# Seventeen Variants of a Nanobody Against an Activator of Hsp90 ATPase Homologue

Our target is the Activator of Hsp90 ATPase homologue 1/2-like C-terminal domain-containing protein, from the Bacteroidota/Chlorobiota group.

Target sequence: MDSFELTCVFPVSASYLYNAWLDSETHSLFTGGMAAIEPRIDSYFTAWNGYITGKIVELDPPKRILMHWRTTDFPAEAENSLLELTLEEISSGCQLTLRHTEIPKGQGSQYLKGWDLHYFIPMKVYFSTLLN

Starting nanobody, numbered sequentially along the chain: EVQLVESGGGLVQPGGSLRLSCAASGGFSSSALVGWFRQAPGKEREFVAAIKVRNGGSAYADSVKGRFTISADNSKNTAYLQMNSLKPEDTAVYYCAKLEYNRIDDWGQGTLVTVSS

In silico complex, binder last:
């Protein structure tokens, strides 16, 4: 099993980021791919036009989201990975800590790079347009 | 099909400035998200700045914030990276890429920036 932790700072409140992640329209806008997600424990979600699927396991608004998470690249028999987002207010905005564990062996580096390129960078750009 | 070509790199002293260009042969789509990345010798490629061409929304790596400015000129189908107050640690090959849905797989040749100490 592969795992990693990433940290990123965004120029919005923790509450804003929490709600944006869990909103179908906003999640779709900042990734550029269709998402269907709602802030309800045990609900299923999709993101990136169905490449990503999963289930919400725990919610602690606005500080924490715990999800089971997989992609179409997971082996058919593999268990879902575990994705934990923790959000902390800081002077420059919100610090997001992303802990991704129980990843199928050999896929960790793929998702490590993917979070940065396909989530964090587009999210930073999206949130900057709210200041304009 | 759009191709992106980087230019404007060179040798500059610490504290100096350079402006990099990223020309799109077919132009930018209204939804284009264009990014600059850099790779120093022995290091992994890292994010520098990105811009949404349609509305000018932009983001910067912390290490360049306040010193670098990304912009786009739709009339010239070109995105720019203005680099001011350059430091030796900014030395790298700079790459322009479209940050499209799904992946960024097509890196250009890059343009070398050397900041001499």
């Amino acid at each position: 099993m592969d795992s990693f932790e990433l940290t990123c700072v965004f120029p919005v409140s923790a509450s804003y980021l929490y709600n944006a992640w869990l909103d179908s329209e906003t999640h779709s806008l900042f990734t550029g791919g269709m998402a269907a997600i709602e802030p309800r424990i045990d609900s299923y979600f999709t993101a990136w036009n169905g490449y990503i699927t999963g289930k919400i396991v725990e919610l602690d608004p606005p500080k924490r989201i715990l999800m089971h998470w997989r992609t179409t690249d997971f082996p058919a028999e593999a268990e879902n990975s575990l994705l934990e987002l923790t959000l902390e207010e800081i002077s420059s905005g919100c610090q997001l800590t992303l802990r991704h564990t129980e990843i199928p062996k050999g896929q960790g580096s793929q998702y490590l790079k993917g979070w940065d390129l396909h989530y964090f960078i587009p999210m930073k750009v999206y949130f900057s347009t709210l200041l304009n | 099909e759009v191709q992106l070509v980087e230019s404007g790199g060179g040798l500059v002293q610490p504290g100096g400035s350079l402006r990099l260009s990223c020309a799109a042969s077919g132009g930018f789509s209204s939804s284009a998200l264009v990014g600059w990345f850099r790779q120093a010798p022995g290091k992994e490629r890292e994010f520098v700045a990105a811009i949404k061409v349609r509305n000018g929304g932009s983001a910067y790596a912390d290490s360049v914030k306040g010193r670098f400015t990304i912009s786009a000129d739709n009339s010239k189908n070109t995105a720019y990276l203005q680099m001011n107050s350059l430091k030796p640690e900014d030395t790298a090959v700079y790459y322009c890429a479209k940050l499209e849905y799904n992946r960024i797989d097509d890196w250009g040749q890059g343009t070398l920036v050397t900041v001499s100490s």

Every structure and binding effect here is computed, not measured.

## 1. Glycine 57 to glutamate

It seems that glycine 57 to glutamate, in the binder's CDR2, is unfavorable to predicted binding. The glycine grazes the target's Val125, Ser128, Thr129 and Asn132. With glutamate we get no reliable pose, so crowding is only a guess. We keep the starting design.

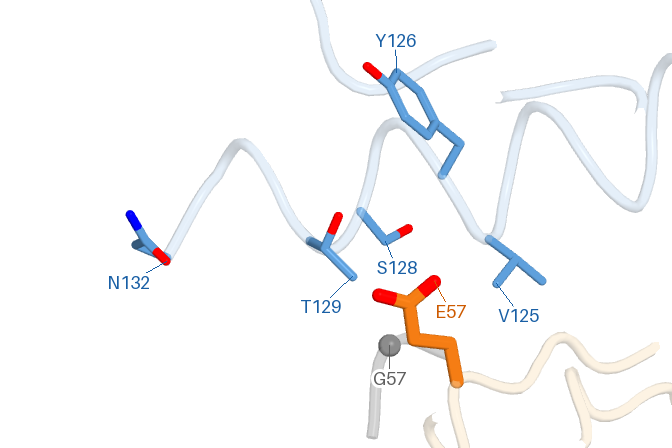
Glycine 57 to glutamate near Val125, Ser128 and Thr129, with the old side chain gray, the new one orange and target residues blue. Throughout, dashed lines are the polar contacts of just the one model drawn; some don't hold up in repeat predictions, and the text doesn't count them.

## 2. Alanine 50 to valine

The alanine 50 to valine variant has a looser predicted grip. This CDR2 alanine lightly touches Ile121 and Val125 on a target helix. Valine might seem a natural partner for them, but its pose is uncertain, perhaps because its branched side chain lacks room. Alanine stays.

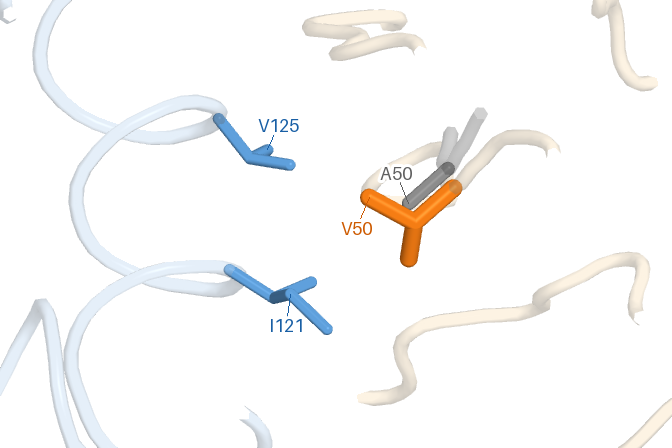
Alanine 50 to valine, beside the target's Ile121 and Val125.

## 3. Alanine 50 to aspartate

Changing alanine 50 to aspartate makes the nanobody bind worse in the prediction. Again we have no dependable pose. A charge beside the target's nonpolar Ile121 and Val125 would probably be costly, and we leave it behind.

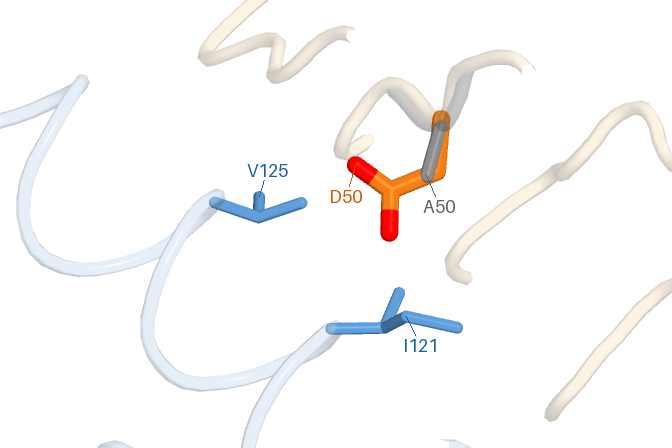
Alanine 50 to aspartate, laid onto the earlier design's pose, with the target's Ile121 and Val125.

## 4. Arginine 103 to tryptophan

Arginine 103 to tryptophan, in CDR3, appears favorable to predicted binding. The arginine has no lasting contact with the target. Now the pose shifts, and tryptophan nestles against the target's Tyr51, Ile52, Trp69, Gly114, Trp115, His118 and Tyr119. Notice how aromatic that pocket is: a broad ring plausibly suits it better than a flexible, charged chain. This becomes the best design so far.

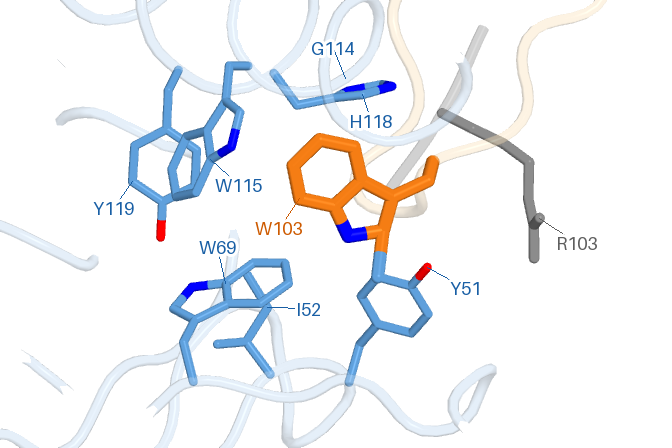
Arginine 103 to tryptophan, with the old binder laid onto the new pose, among target residues including Tyr51, Trp69, Trp115 and Tyr119.

## 5. Serine 58 to glycine

With serine 58 to glycine, the predicted grip is far looser. The serine, in CDR2, makes a backbone hydrogen bond to the target's Ser128, while the glycine variant cannot be placed with confidence. Glycine still has a backbone, of course, but its flexibility may unsettle that geometry. We keep serine.

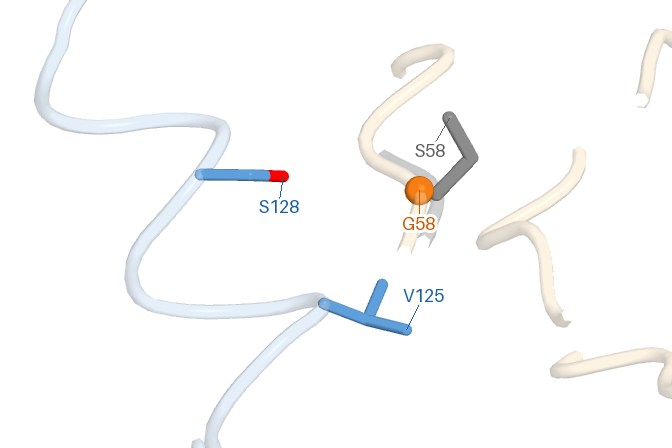
Serine 58 to glycine, near the target's Val125 and Ser128.

## 6. Glycine 57 to proline and leucine 99 to threonine

Together, glycine 57 to proline and leucine 99 to threonine make predicted binding far worse. The binder's Gly57 skims the target's Val125, Ser128 and Thr129, and Leu99, in CDR3, skims Leu117 and Ile121. No trustworthy pose emerges for the pair. Proline restricts the backbone and threonine offers less nonpolar surface, so either could be responsible. We take neither.

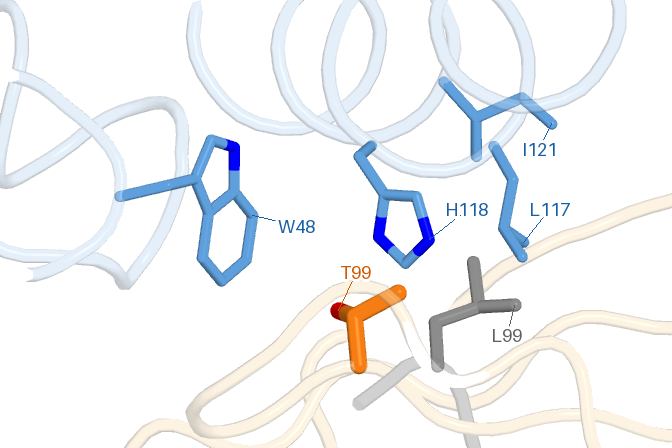
Leucine 99 to threonine, with the target's Trp48, Leu117, His118 and Ile121.

## 7. Lysine 52 to arginine

It seems that lysine 52 to arginine, in CDR2, favors predicted binding. Lysine only brushes the target's Val125, whereas arginine hydrogen-bonds to the backbone of its Phe30. Both are positive, so the gain likely comes from arginine's reach and its flat group of hydrogen-bond donors. We carry it forward.

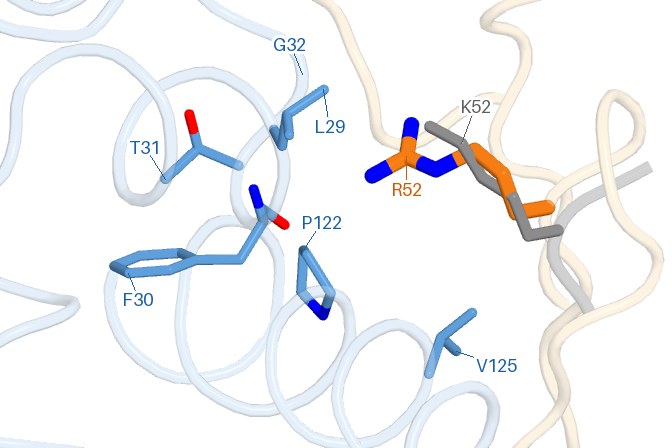
Lysine 52 to arginine, near the target's Phe30, Thr31 and Val125.

## 8. Tyrosine 101 to phenylalanine

The tyrosine 101 to phenylalanine variant is predicted to grip about as tightly as before. This CDR3 tyrosine makes only glancing contact with Trp48 in a target loop, and phenylalanine does likewise with Trp48 and Asn49. The hydroxyl apparently adds little here. Tyrosine stays.

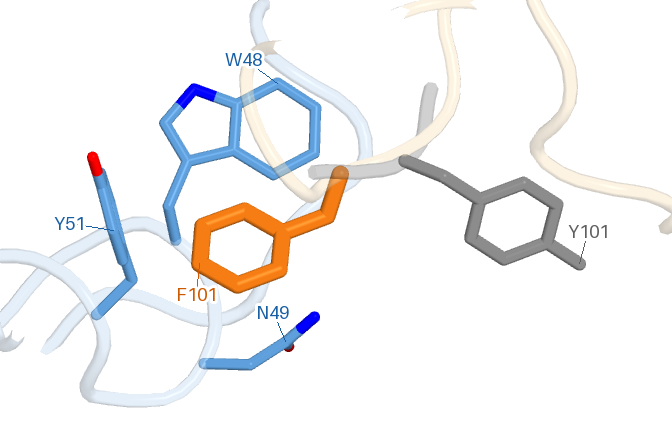
Tyrosine 101 to phenylalanine, beside the target's Trp48, Asn49 and Tyr51.

## 9. Glutamate 100 to aspartate and isoleucine 104 to serine

Glutamate 100 to aspartate and isoleucine 104 to serine, both in CDR3, make the nanobody bind better by prediction. Aspartate keeps a faint contact with the target's Trp48 and adds Gly32. Serine grazes the target's His118, where isoleucine had no steady partner. Meanwhile, the binder's Asn102 loses its backbone hydrogen bond to His118. These contacts don't explain the gain, and we adopt both replacements without crediting either.

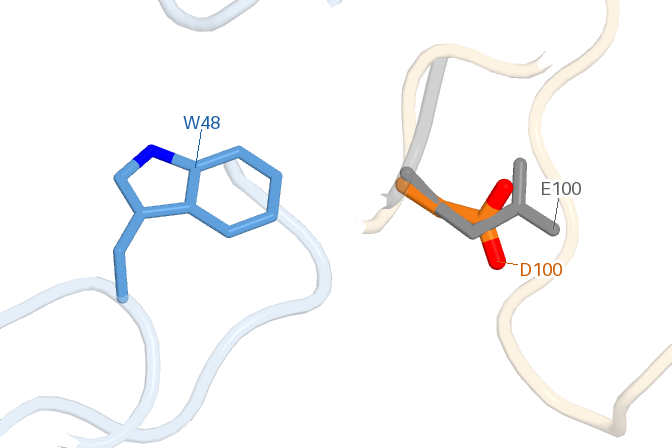
Glutamate 100 to aspartate, next to the target's Trp48.

## 10. Leucine 99 to tyrosine and serine 104 to methionine

Leucine 99 to tyrosine with serine 104 to methionine appears strongly unfavorable to predicted binding. Tyrosine still rests on the target's Leu117, but leucine's backbone hydrogen bond to His118 is gone. Methionine, like serine, hardly meets His118. And look further along: the binder's Trp103 loses its packing against the target's Trp69 and Tyr111. The added bulk may displace CDR3, though we can't say which replacement matters. We drop both.

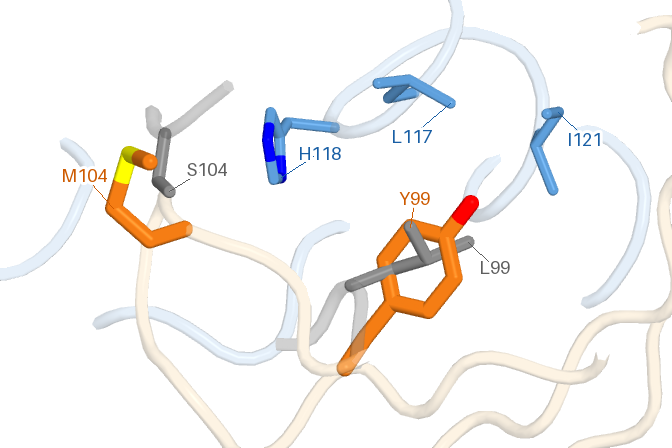
Leucine 99 to tyrosine and serine 104 to methionine, with the target's Leu117, His118 and Ile121.

## 11. Aspartate 105 to glutamate

The aspartate 105 to glutamate variant has a tighter predicted grip. Aspartate, in CDR3, finds no stable partner. Glutamate lies against the target's Leu117 and hydrogen-bonds to His118. The charge is the same, so the extra carbon probably supplies the needed reach. This is now the best design so far.

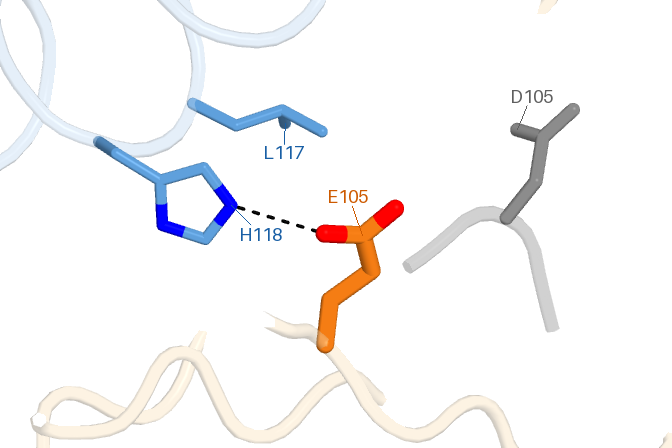
Aspartate 105 to glutamate, with the old binder laid onto the new pose, by the target's Leu117 and His118.

## 12. Arginine 52 to aspartate and alanine 59 to valine

Arginine 52 to aspartate plus alanine 59 to valine, both in CDR2, worsens predicted binding. Arginine's hydrogen bonds to the target backbone at Phe30 and Thr31 give way to a light touch on Val125. Valine, like alanine, sits against the target's Lys124 and Val125. The lost bonds are the likelier cause, but the replacements aren't tested separately. Neither is kept.

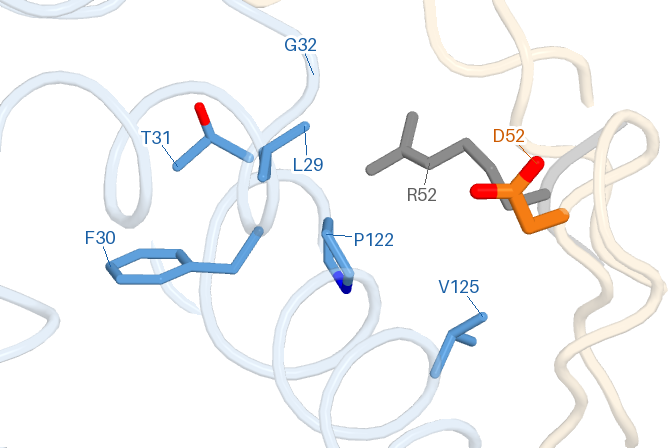
Arginine 52 to aspartate, near the target's Phe30, Thr31 and Val125.

## 13. Alanine 59 to lysine

It seems that alanine 59 to lysine is highly unfavorable to predicted binding. Lysine keeps contact with the target's Lys124 but loses Val125. The binder also loses the hydrogen bonds from Ser58 to the target's Ser128 and from Glu105 to its His118. A long, positive side chain beside another lysine may push the surfaces apart. We stay with alanine.

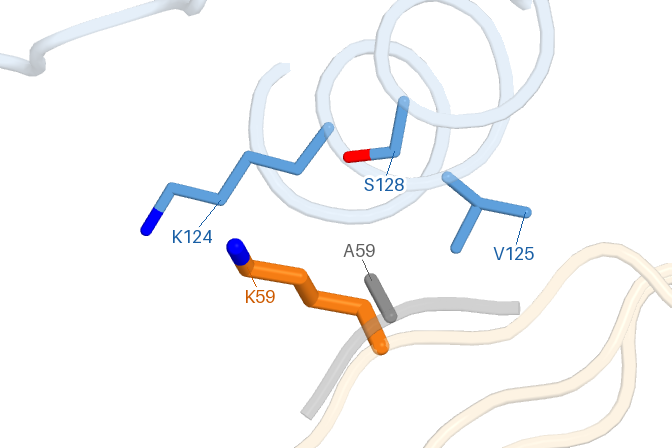
Alanine 59 to lysine, with the target's Lys124, Val125 and Ser128.

## 14. Tyrosine 101 to valine and glutamate 105 to leucine

With tyrosine 101 to valine and glutamate 105 to leucine, the predicted grip is looser. Valine, much like tyrosine, only skirts the target's Trp48 loop. Leucine presses on the target's Leu117 and His118 but cannot make glutamate's hydrogen bond. The binder's Trp103 gains a backbone bond to His118, which may not make up the loss, though valine could share the blame. We set both aside.

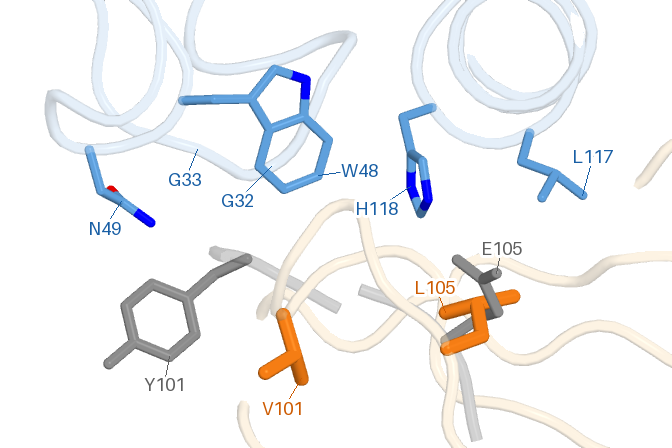
Tyrosine 101 to valine and glutamate 105 to leucine, with the target's Trp48, Asn49, Leu117 and His118.

## 15. Alanine 50 to serine

Alanine 50 to serine makes the nanobody bind worse in the prediction. Both residues brush the target's Ile121 and Val125, so the contacts offer no explanation. Taken with valine and aspartate, though, the result suggests that this spot prefers something both small and nonpolar. Alanine remains.

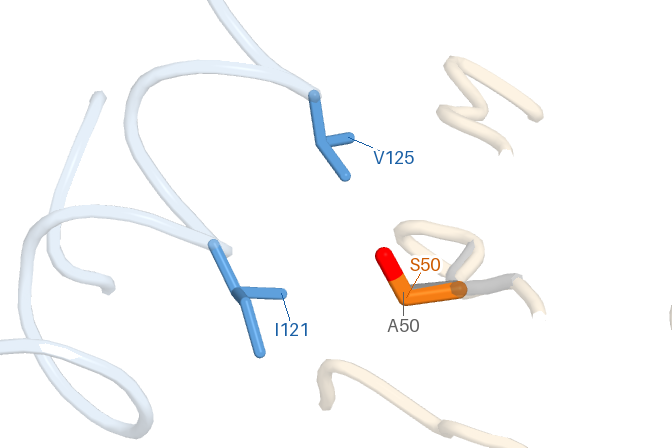
Alanine 50 to serine, beside the target's Ile121 and Val125.

## 16. Tryptophan 103 to phenylalanine

Tryptophan 103 to phenylalanine appears inconsequential for predicted binding. The smaller ring loses the target's Trp115 but still meets Trp48, Tyr51, Ile52, Gly114, His118 and Tyr119. We can infer that either aromatic side chain serves this pocket. We keep tryptophan.

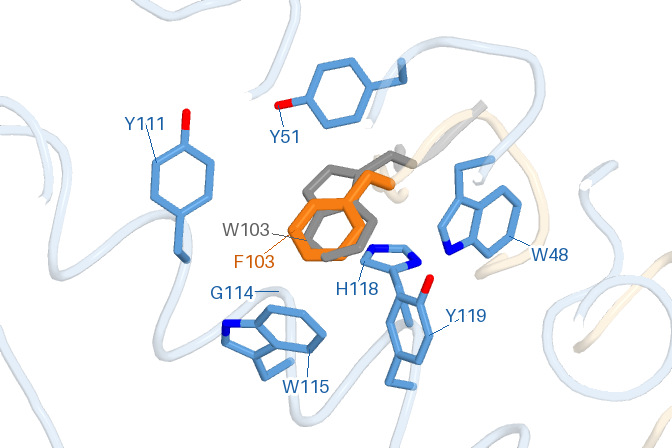
Tryptophan 103 to phenylalanine, among target residues including Trp48, Tyr51, Trp115 and Tyr119.

## 17. Serine 58 to threonine and tyrosine 101 to glycine

The variant with serine 58 to threonine and tyrosine 101 to glycine has a tighter predicted grip. Threonine preserves the backbone hydrogen bond to the target's Ser128. Glycine grazes its Trp48 and His118, and the binder's Glu105 now packs against His118 too. Threonine might steady CDR2, or glycine might let CDR3 settle closer; we can't separate the two. We keep both.

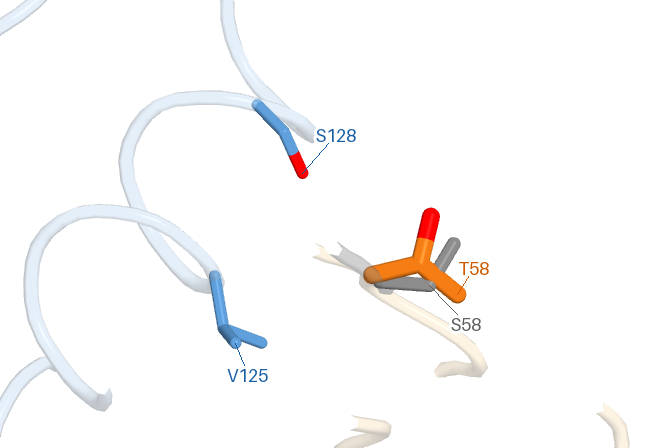
Serine 58 to threonine, near the target's Val125 and Ser128.

## The resulting design

That gives us the best design overall, with Arg52, Thr58, Asp100, Gly101, Trp103, Ser104 and Glu105. It is predicted to bind far better than the starting nanobody, and its modelled interface is confident.

Final sequence: EVQLVESGGGLVQPGGSLRLSCAASGGFSSSALVGWFRQAPGKEREFVAAIRVRNGGTAYADSVKGRFTISADNSKNTAYLQMNSLKPEDTAVYYCAKLDGNWSEDWGQGTLVTVSS

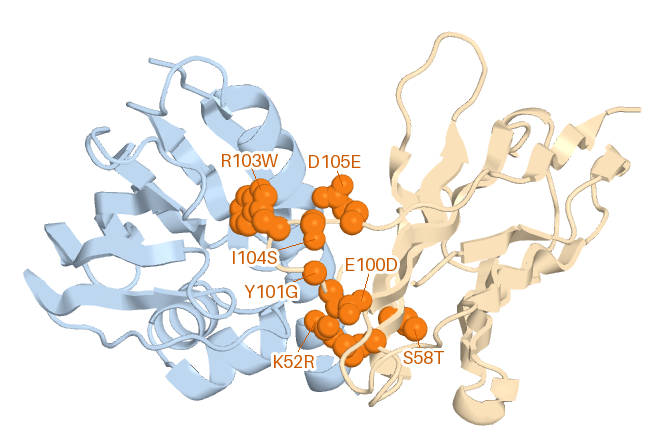
The whole final complex, with the target pale blue, the binder pale orange and the side chains that differ from the start as orange spheres.

## What this target wants from a binder

So what do the predictions favor? First, an aromatic ring at binder position 103, tryptophan or phenylalanine, in the target pocket around Tyr51, Ile52 and Tyr119.

Second, they favor side chains that reach hydrogen-bond partners: arginine at 52 for the target backbone at Phe30 and Thr31, and glutamate at 105 for His118. In the final model, the binder's Leu99 and Ser104 also make backbone bonds to His118, and its Asn102 bonds to the target's Asn49. Serine or threonine at 58 supports the backbone bond to the target's Ser128.

Third, they favor a close fit along the target's helical surface from Leu117 to Val125. The binder's Leu33, Phe37 and Phe47, which we never vary, provide nonpolar packing there, while positions 50 and 59 fare best as alanine among the residues tried. Position 101 seems not to need a ring.

The predictions argue against extra bulk or polarity at 50, glutamate at 57, glycine at 58 and lysine at 59. Proline at 57, aspartate at 52, leucine at 105, methionine at 104 and replacements of Leu99 also call for caution, although we see each of those only alongside another change.